Tuning a nanobody against Chryseobacterium glutathione synthase

The starting design is a nanobody that sits against glutathione synthase from Chryseobacterium using all three CDR loops and part of its framework. Every structure here is computed, and every verdict on binding is a prediction from a modelled interface rather than a measurement.

Target sequence, possibly one domain of the enzyme: MLNRNFTKAEFILNNENQYQLEFSIKEIGQGSNLTVERKNENGEYETIQAMITRLNDQIFIKWSEPFDGRLIFEK

Starting nanobody: QVQLQESGGGLVQAGGSLRLSCAAAGRTSSILGMGWFRQAPGKEREFVGTMNWKGDRAYYADSVKGRFIISRDNAKNTVYLQMNSLKPEDTAVYYCAADAYDSDGLRPRRYWGQGTQVTVSS

Predicted complex (target, then binder):
């Protein structure tokens, strides 16, 4: 399992009024075994049920607010 | 396709306040939200806060929660950052950002202003 840290700064607001991250399939694979974790106030990671969508060669992680966290994935 | 201009930076003593402004021009009808980032010397640009264009949702970095407030002038395509209880560690160049569609795509991208310096002395 690989991971990719991200921060609030990386989220961009979309036309669904949600905050999204964008990753290429080249970077994270097809997304078939993808886990999104949010860093809580204690610095611990917790799994969340973020919306994951795919368009062309890109995978989008969508949430109601920007957050610090990590993506856990297999290529 | 969106141009942003920050203003209101300057020198202020710790404990003081400043209000930054960011005026948007160009394809402003495509703006989805606006926010603020900052960059201190030798550091990476850091998130300060963001607001959706409707103005009913705002999110802040933990280091500024309760001290900084983002607000918007509905009539003028302008967003503000009210900075209260300023600390020396708030010293940075402050950048306005807008998330907006480009004209070709259905895909949002981020546009940046040129920045305004804020210096907080002890």
């Amino acid at each position: 399992m690989l991971n990719r840290n991200f921060t609030k700064a990386e989220f961009i607001l979309n036309n669904e009024n949600q905050y999204q991250l964008e990753f290429s399939i080249k970077e994270i694979g097809q997304g078939s075994n993808l886990t999104v974790e949010r860093k809580n106030e204690n610095g611990e990671y917790e799994t969340i049920q973020a919306m994951i969508t795919r368009l062309n060669d890109q995978i989008f992680i969508k949430w109601s607010e920007p957050f610090d966290g990590r993506l856990i994935f297999e290529k | 396709q969106v141009q942003l201009q920050e203003s209101g930076g300057g020198l202020v003593q710790a404990g003081g306040s400043l209000r930054l402004s960011c005026a948007a021009a160009g394809r402003t009808s495509s703006i989805l939200g606006m926010g603020w980032f900052r960059q201190a010397p030798g550091k990476e640009r850091e998130f300060v806060g963001t607001m959706n264009w409707k103005g009913d949702r705002a999110y802040y970095a933990d280091s500024v929660k309760g001290r900084f407030i983002i607000s918007r002038d509905n009539a003028k395509n302008t967003v503000y950052l009210q900075m209260n209880s300023l600390k020396p560690e708030d010293t940075a160049v402050y950048y306005c950002a807008a998330d907006a569609y480009d004209s070709d795509g259905l895909r949002p991208r981020r546009y940046w202003g040129q920045g305004t310096q804020v210096t907080v002395s002890s």

Numbering runs sequentially along each chain, not by an antibody scheme. CDR1 and CDR3 meet the target stretch from Phe11 to Asn15, and CDR3 also reaches target Glu22. CDR2 faces target Asn17, Tyr19 and the loop from Ser64 to Pro66. Framework residues Phe37, Phe47, Tyr60 and Asp62 meet the target helix at Lys8 and Ala9.

All edits are to the nanobody. Each mutant is made from and compared with the current lead, the best design so far.

Mutant 1. Is it true that Leu32Phe, Arg57Pro and Pro108Phe together would leave binding unaffected? Prediction: no, binding would drop. In the lead, Leu32 rests on target Leu13, Asn14 and Asn15, Arg57 hydrogen bonds to target Asn17 and Ser64, and Pro108 lies against target Ile12 and Asn14. The mutant has no reliable pose. Added bulk or lost hydrogen bonds could be responsible, but no single edit can be blamed.

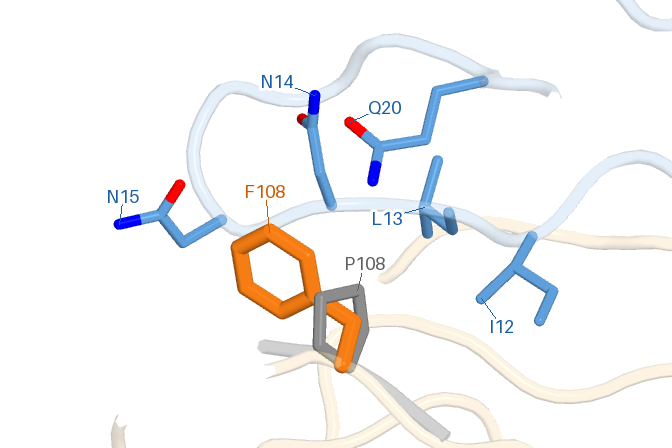
Pro108Phe near target Ile12, Leu13 and Asn14, with the old side chain gray, the new one orange and target residues blue. The close-ups each come from a single predicted structure, whose polar contacts are dashed; the discussion ignores those that don't recur across predictions.

Mutant 2. Is the combination of Tyr59Phe, Arg107Leu and Arg110Tyr an improvement on the current lead? Prediction: no, a large step backward. The edits remove Tyr59's hydroxyl, Arg107's salt bridge to target Glu22, and the Arg110 group that hydrogen bonds to the target backbone at Ala9 and Phe11. No dependable pose emerges, and the three effects cannot be separated here.

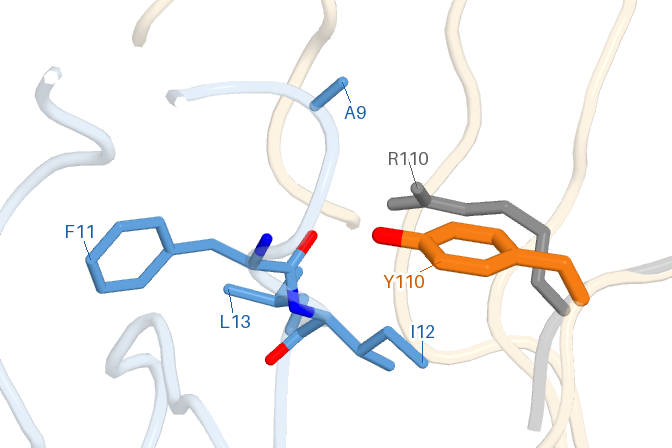
Arg110Tyr laid onto the earlier pose, near target Ala9, Phe11 and Ile12.

Mutant 3. Does the nanobody bind better with Tyr59Phe alone? Prediction: yes, better. This CDR2 ring still packs against target Tyr19, Glu65 and Pro66, but gives up its hydrogen bond to the backbone of target Ser64. Ring packing seems to be what counts, and the hydroxyl may not repay the cost of shedding water. This mutant becomes the current lead.

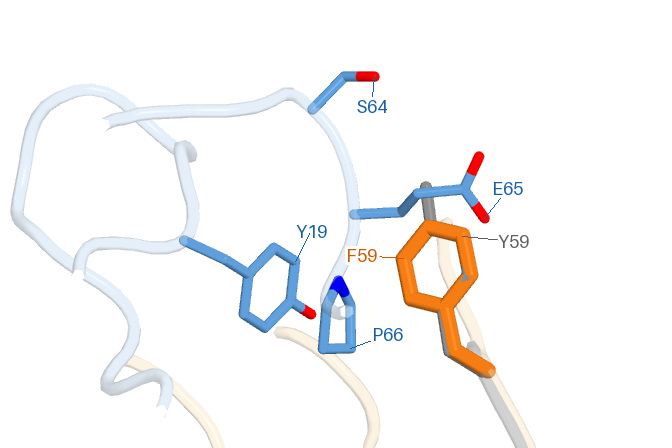
Tyr59Phe beside target Tyr19, Ser64, Glu65 and Pro66.

Mutant 4. How does Gly33Glu fare against the current lead? Prediction: it fares far worse. Gly33, in CDR1, only grazes target Leu13, and with glutamate the complex cannot be placed with confidence. There is probably little room for a side chain here.

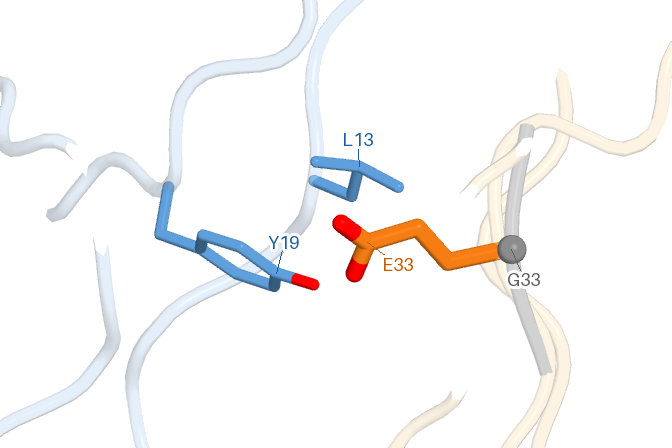
Gly33Glu laid onto the earlier pose, near target Leu13 and Tyr19.

Mutant 5. Would Arg110Ala leave binding unaffected? Prediction: no, binding would drop sharply. Arg110, in CDR3, lies along target Ile12 and hydrogen bonds to the backbone of target Ala9 and Phe11. Alanine has neither the reach nor the donor groups, and the pose becomes uncertain. The arginine looks like an anchor.

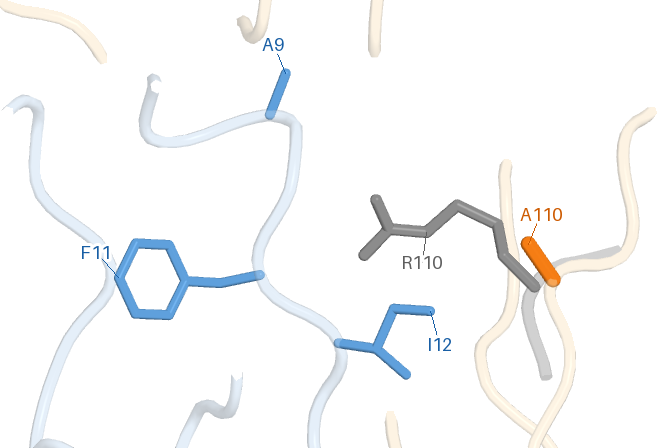
Arg110Ala laid onto the earlier pose, near target Ala9, Phe11 and Ile12.

Mutant 6. Is Phe59Lys an improvement on the current lead? Prediction: no, a major setback. A flexible, charged chain replaces the ring that rests on target Tyr19, Glu65 and Pro66, and no convincing pose results. Although Glu65 offers an opposite charge, this patch appears to prefer a flat, nonpolar partner.

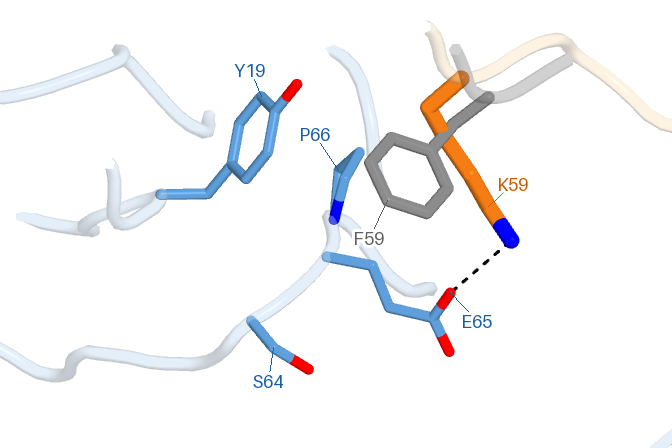
Phe59Lys near target Tyr19, Glu65 and Pro66.

Mutant 7. Does the nanobody bind better with Asp99Leu? Prediction: no, much worse. Asp99, in CDR3, packs against target Ile12 and Leu13 and hydrogen bonds to the Leu13 backbone. Leucine might seem to suit these greasy neighbours, but its side chain cannot make that bond, which may explain why the mutant finds no reliable pose.

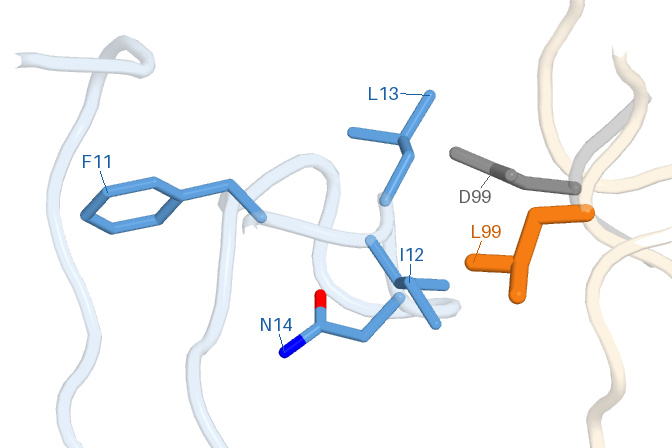
Asp99Leu laid onto the earlier pose, near target Ile12 and Leu13.

Mutant 8. How does Asp99Trp compare with the current lead? Prediction: it fares far worse. Tryptophan touches target Ile12 and Leu13 and also reaches target Tyr19, but the nanobody docks differently and the hydrogen bond to Leu13 is gone. Extra nonpolar surface apparently cannot replace that polar link.

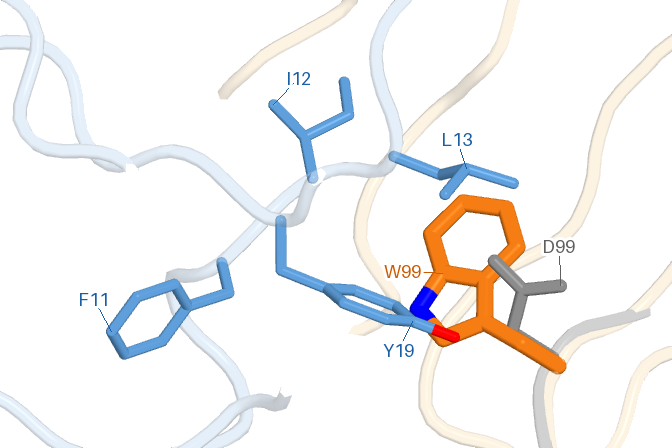
Asp99Trp near target Ile12, Leu13 and Tyr19, with the old binder laid onto the new pose.

Mutant 9. Is it true that Arg107Lys would leave binding unaffected? Prediction: no, binding would rise. Lysine keeps this CDR3 position's salt bridge to target Glu22, while adding packing on target Phe60 and a hydrogen bond to target Gln58. The nanobody's Pro108 also gains contact with target Gln20. The slimmer charged tip seems to fit this site better, and the mutant becomes the current lead.

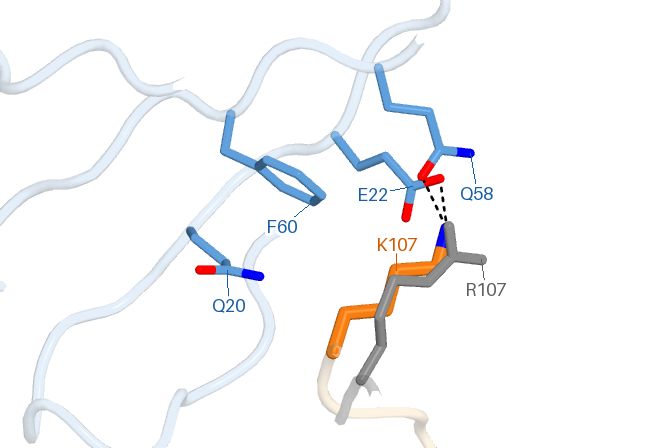
Arg107Lys among target Gln20, Glu22, Gln58 and Phe60.

Mutant 10. Would Arg57Tyr improve on the current lead? Prediction: no, it is a long step backward. Arg57, in CDR2, rests on target Asn17 and hydrogen bonds to its side chain and to the target backbone at Asn17 and Ser64. Tyrosine merely brushes Ser64. The nanobody also loses Phe59's packing on target Tyr19 and Asp62's salt bridge to target Lys8, suggesting that the arginine steadies more than its own site.

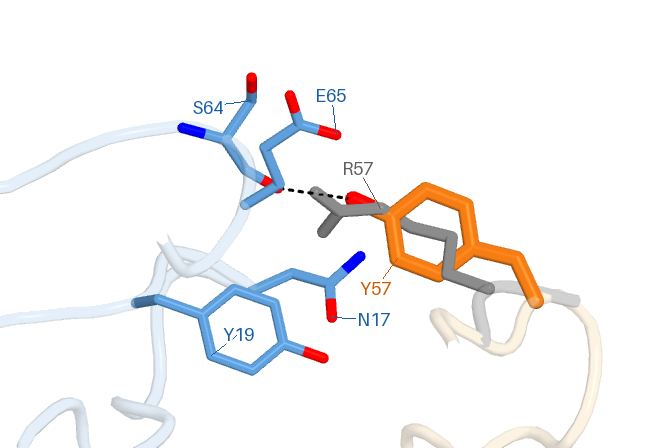
Arg57Tyr near target Asn17, Tyr19 and Ser64.

Mutant 11. Does the nanobody bind better with Arg57His, Phe59Leu and Lys107Arg together? Prediction: no, far worse. The mutant shortens the side chain that bridges target Asn17 and Ser64, removes the ring beside target Tyr19 and restores the less favored arginine at target Glu22. Its pose is unresolved, and any of these edits could contribute.

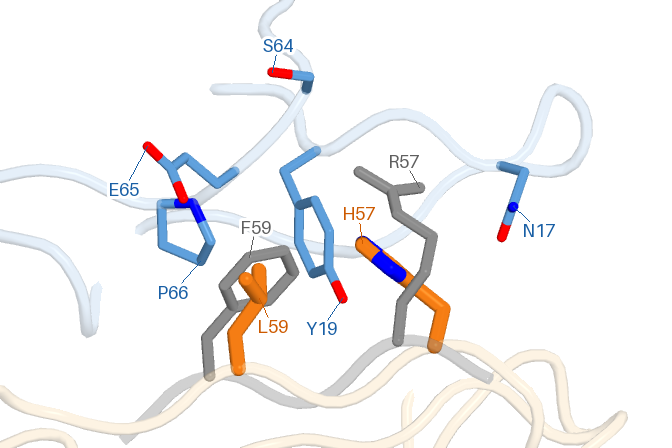
Phe59Leu and Arg57His near target Asn17, Tyr19, Ser64 and Pro66.

Mutant 12. How does Arg109Lys fare against the current lead? Prediction: about equally. Both side chains at this CDR3 position make only glancing contact with target Ile12, and both are positive, so little changes. The edit is not kept.

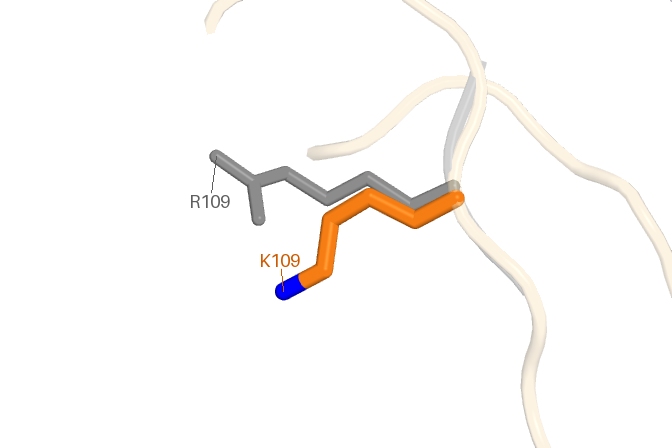
Arg109Lys, with no target residue close enough to be drawn.

Mutant 13. Would Phe59Ala leave binding unaffected? Prediction: no, binding would fall steeply. A methyl group cannot cover target Tyr19, Glu65 and Pro66 as the ring does, and no trustworthy pose is found. As with lysine, the likely problem is the missing aromatic surface.

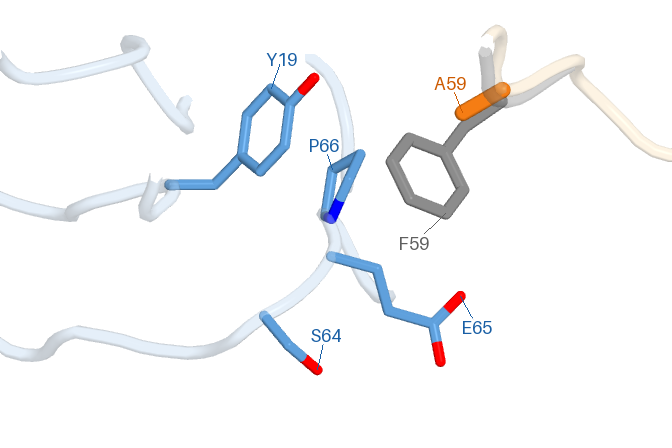
Phe59Ala laid onto the earlier pose, near target Tyr19, Glu65 and Pro66.

Mutant 14. Is Leu32Asn an improvement on the current lead? Prediction: yes, an improvement. Asparagine preserves the CDR1 packing on target Leu13, Asn14 and Asn15 and adds a hydrogen bond to the Leu13 backbone. A polar group of similar size plausibly suits this largely polar stretch. This mutant becomes the current lead.

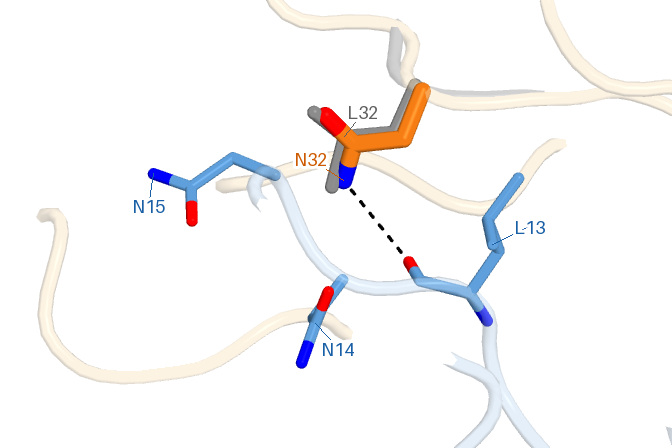
Leu32Asn beside target Leu13, Asn14 and Asn15.

Mutant 15. Does the nanobody bind better with Gly33Ile? Prediction: no, much worse. Isoleucine might be expected to pack on nearby target Leu13, yet no clear pose forms. Charged and nonpolar replacements both fare badly, which points to a lack of space or a need for glycine's backbone flexibility.

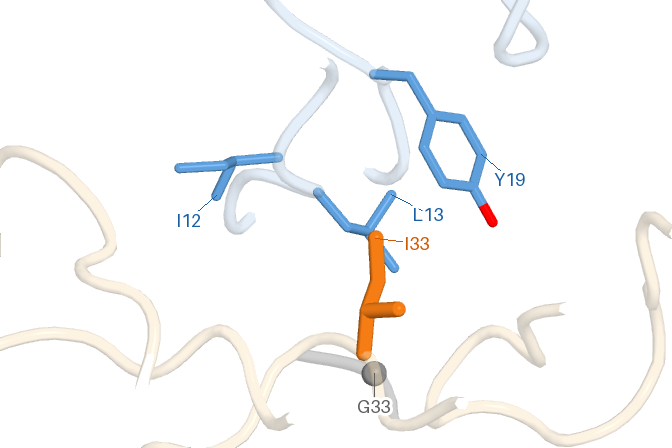
Gly33Ile laid onto the earlier pose, near target Ile12, Leu13 and Tyr19.

Mutant 16. How does Asp99Gly compare with the current lead? Prediction: it fares far worse. Glycine hardly reaches target Ile12 and makes no hydrogen bond to target Leu13. The nanobody's Arg57, Asp62 and Pro108 also lose contacts, with target Asn17, Lys8 and Leu13 respectively. Every replacement for Asp99 does poorly regardless of size, so its hydrogen bond probably helps hold the interface in register.

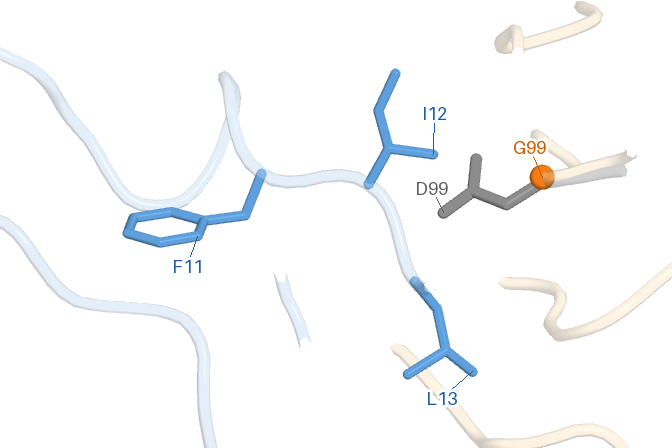
Asp99Gly near target Phe11, Ile12 and Leu13.

Mutant 17. Is it true that Asn52Arg would leave binding unaffected? Prediction: yes, essentially unaffected. Asn52, in CDR2, hydrogen bonds to target Asn17. Arginine instead packs on target Leu13, Asn17 and Tyr19 and bonds to the target backbone at Asn17 and Ser64. However, the nanobody's Arg57 loses its hold on Asn17, so the two arginines seem to compete for one job. The edit is not kept.

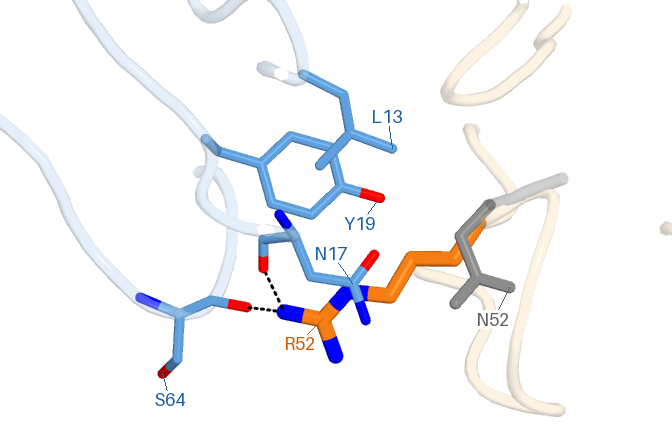
Asn52Arg among target Leu13, Asn17, Tyr19 and Ser64.

Mutant 18. Would Pro108Tyr improve on the current lead? Prediction: no, it is a large step backward. Pro108, in CDR3, nestles against target Ile12, Leu13, Asn14 and Gln20. Tyrosine packs on target Gln20 and Phe60 and hydrogen bonds to Gln20, while its backbone bonds to target Gln58. But the pose shifts, and the nanobody's Asn32 lets go of target Leu13 and bonds to target Asn15 instead. The larger ring appears to push the nanobody off its preferred seat.

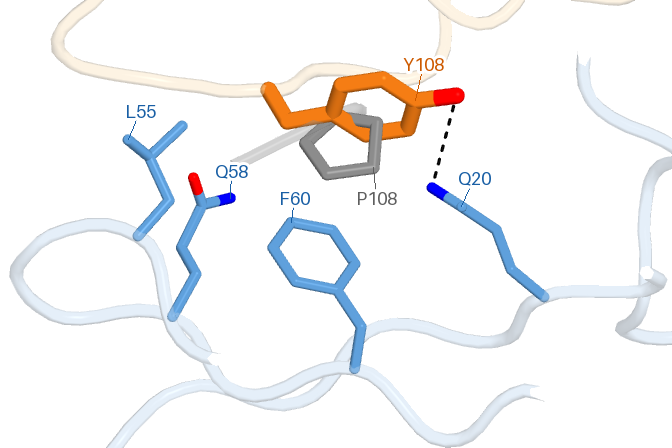
Pro108Tyr near target Gln20, Gln58 and Phe60, with the old binder laid onto the new pose.

Mutant 19. Does the nanobody bind better with Asn52Ser, Leu106Pro and Arg109Lys together? Prediction: yes, better. Ser52 keeps the hydrogen bond to target Asn17 and adds packing on target Leu13. Pro106, in CDR3, touches target Leu55, where leucine had no consistent contact, while Lys109 stays at the fringe. The nanobody's Lys54 now packs on target Asn17 as Arg57 stops doing so. Arg109Lys made little difference alone, so the gain probably involves the other edits, though neither is isolated. All three are kept.

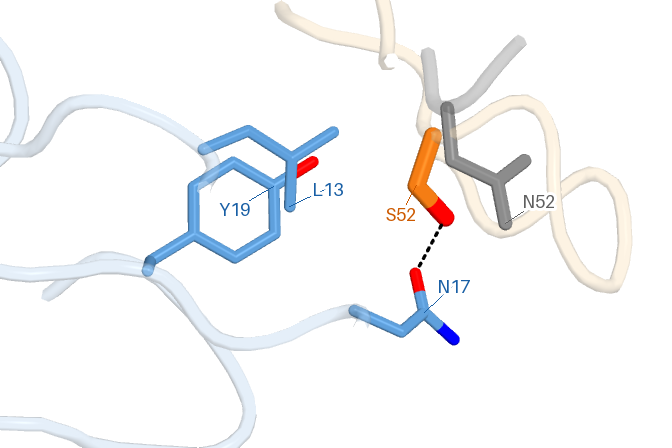
Asn52Ser beside target Leu13, Asn17 and Tyr19.

Mutant 19 is the best design overall, carrying Leu32Asn, Asn52Ser, Tyr59Phe, Leu106Pro, Arg107Lys and Arg109Lys. It has a confidently modelled interface and is predicted to bind far better than the starting design.

Final nanobody: QVQLQESGGGLVQAGGSLRLSCAAAGRTSSINGMGWFRQAPGKEREFVGTMSWKGDRAFYADSVKGRFIISRDNAKNTVYLQMNSLKPEDTAVYYCAADAYDSDGPKPKRYWGQGTQVTVSS

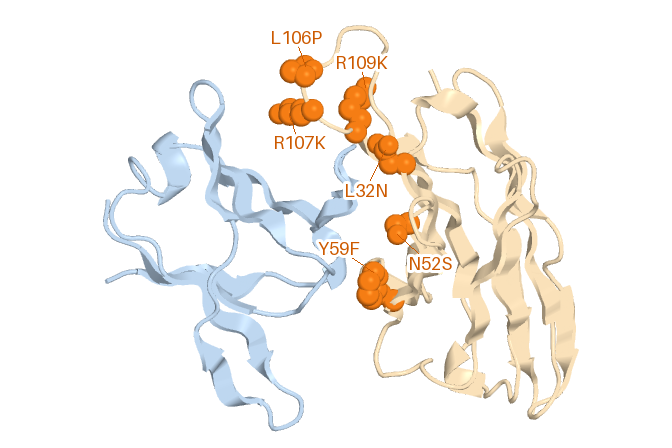
The final complex, with the target pale blue, the binder pale orange and side chains that differ from the start as orange spheres.

For this target, the predictions favor polar side chains that reach its backbone: nanobody Asp99 and Asn32 at target Leu13, Arg110 at target Ala9 and Phe11, and Arg57 at target Asn17 and Ser64. Asn32's hydrogen bond is absent from the final model, so it is the least certain of these. The predictions also favor phenylalanine at nanobody position 59, against target Tyr19, Glu65 and Pro66, and lysine at 107, among target Glu22, Gln58 and Phe60. The framework contacts with target Lys8 and Ala9 remain in the final design but are never tested by an edit.

Nanobody positions 52 and 109 appear more forgiving, and Ser52 and Pro106 are favored only as part of a combination. The predictions argue against enlarging Gly33 or Pro108, removing the ring at 59, or trading the hydrogen bonds of Arg57, Asp99 and Arg110 for nonpolar surface. They favor modest edits that preserve the existing pose over new contacts that displace it.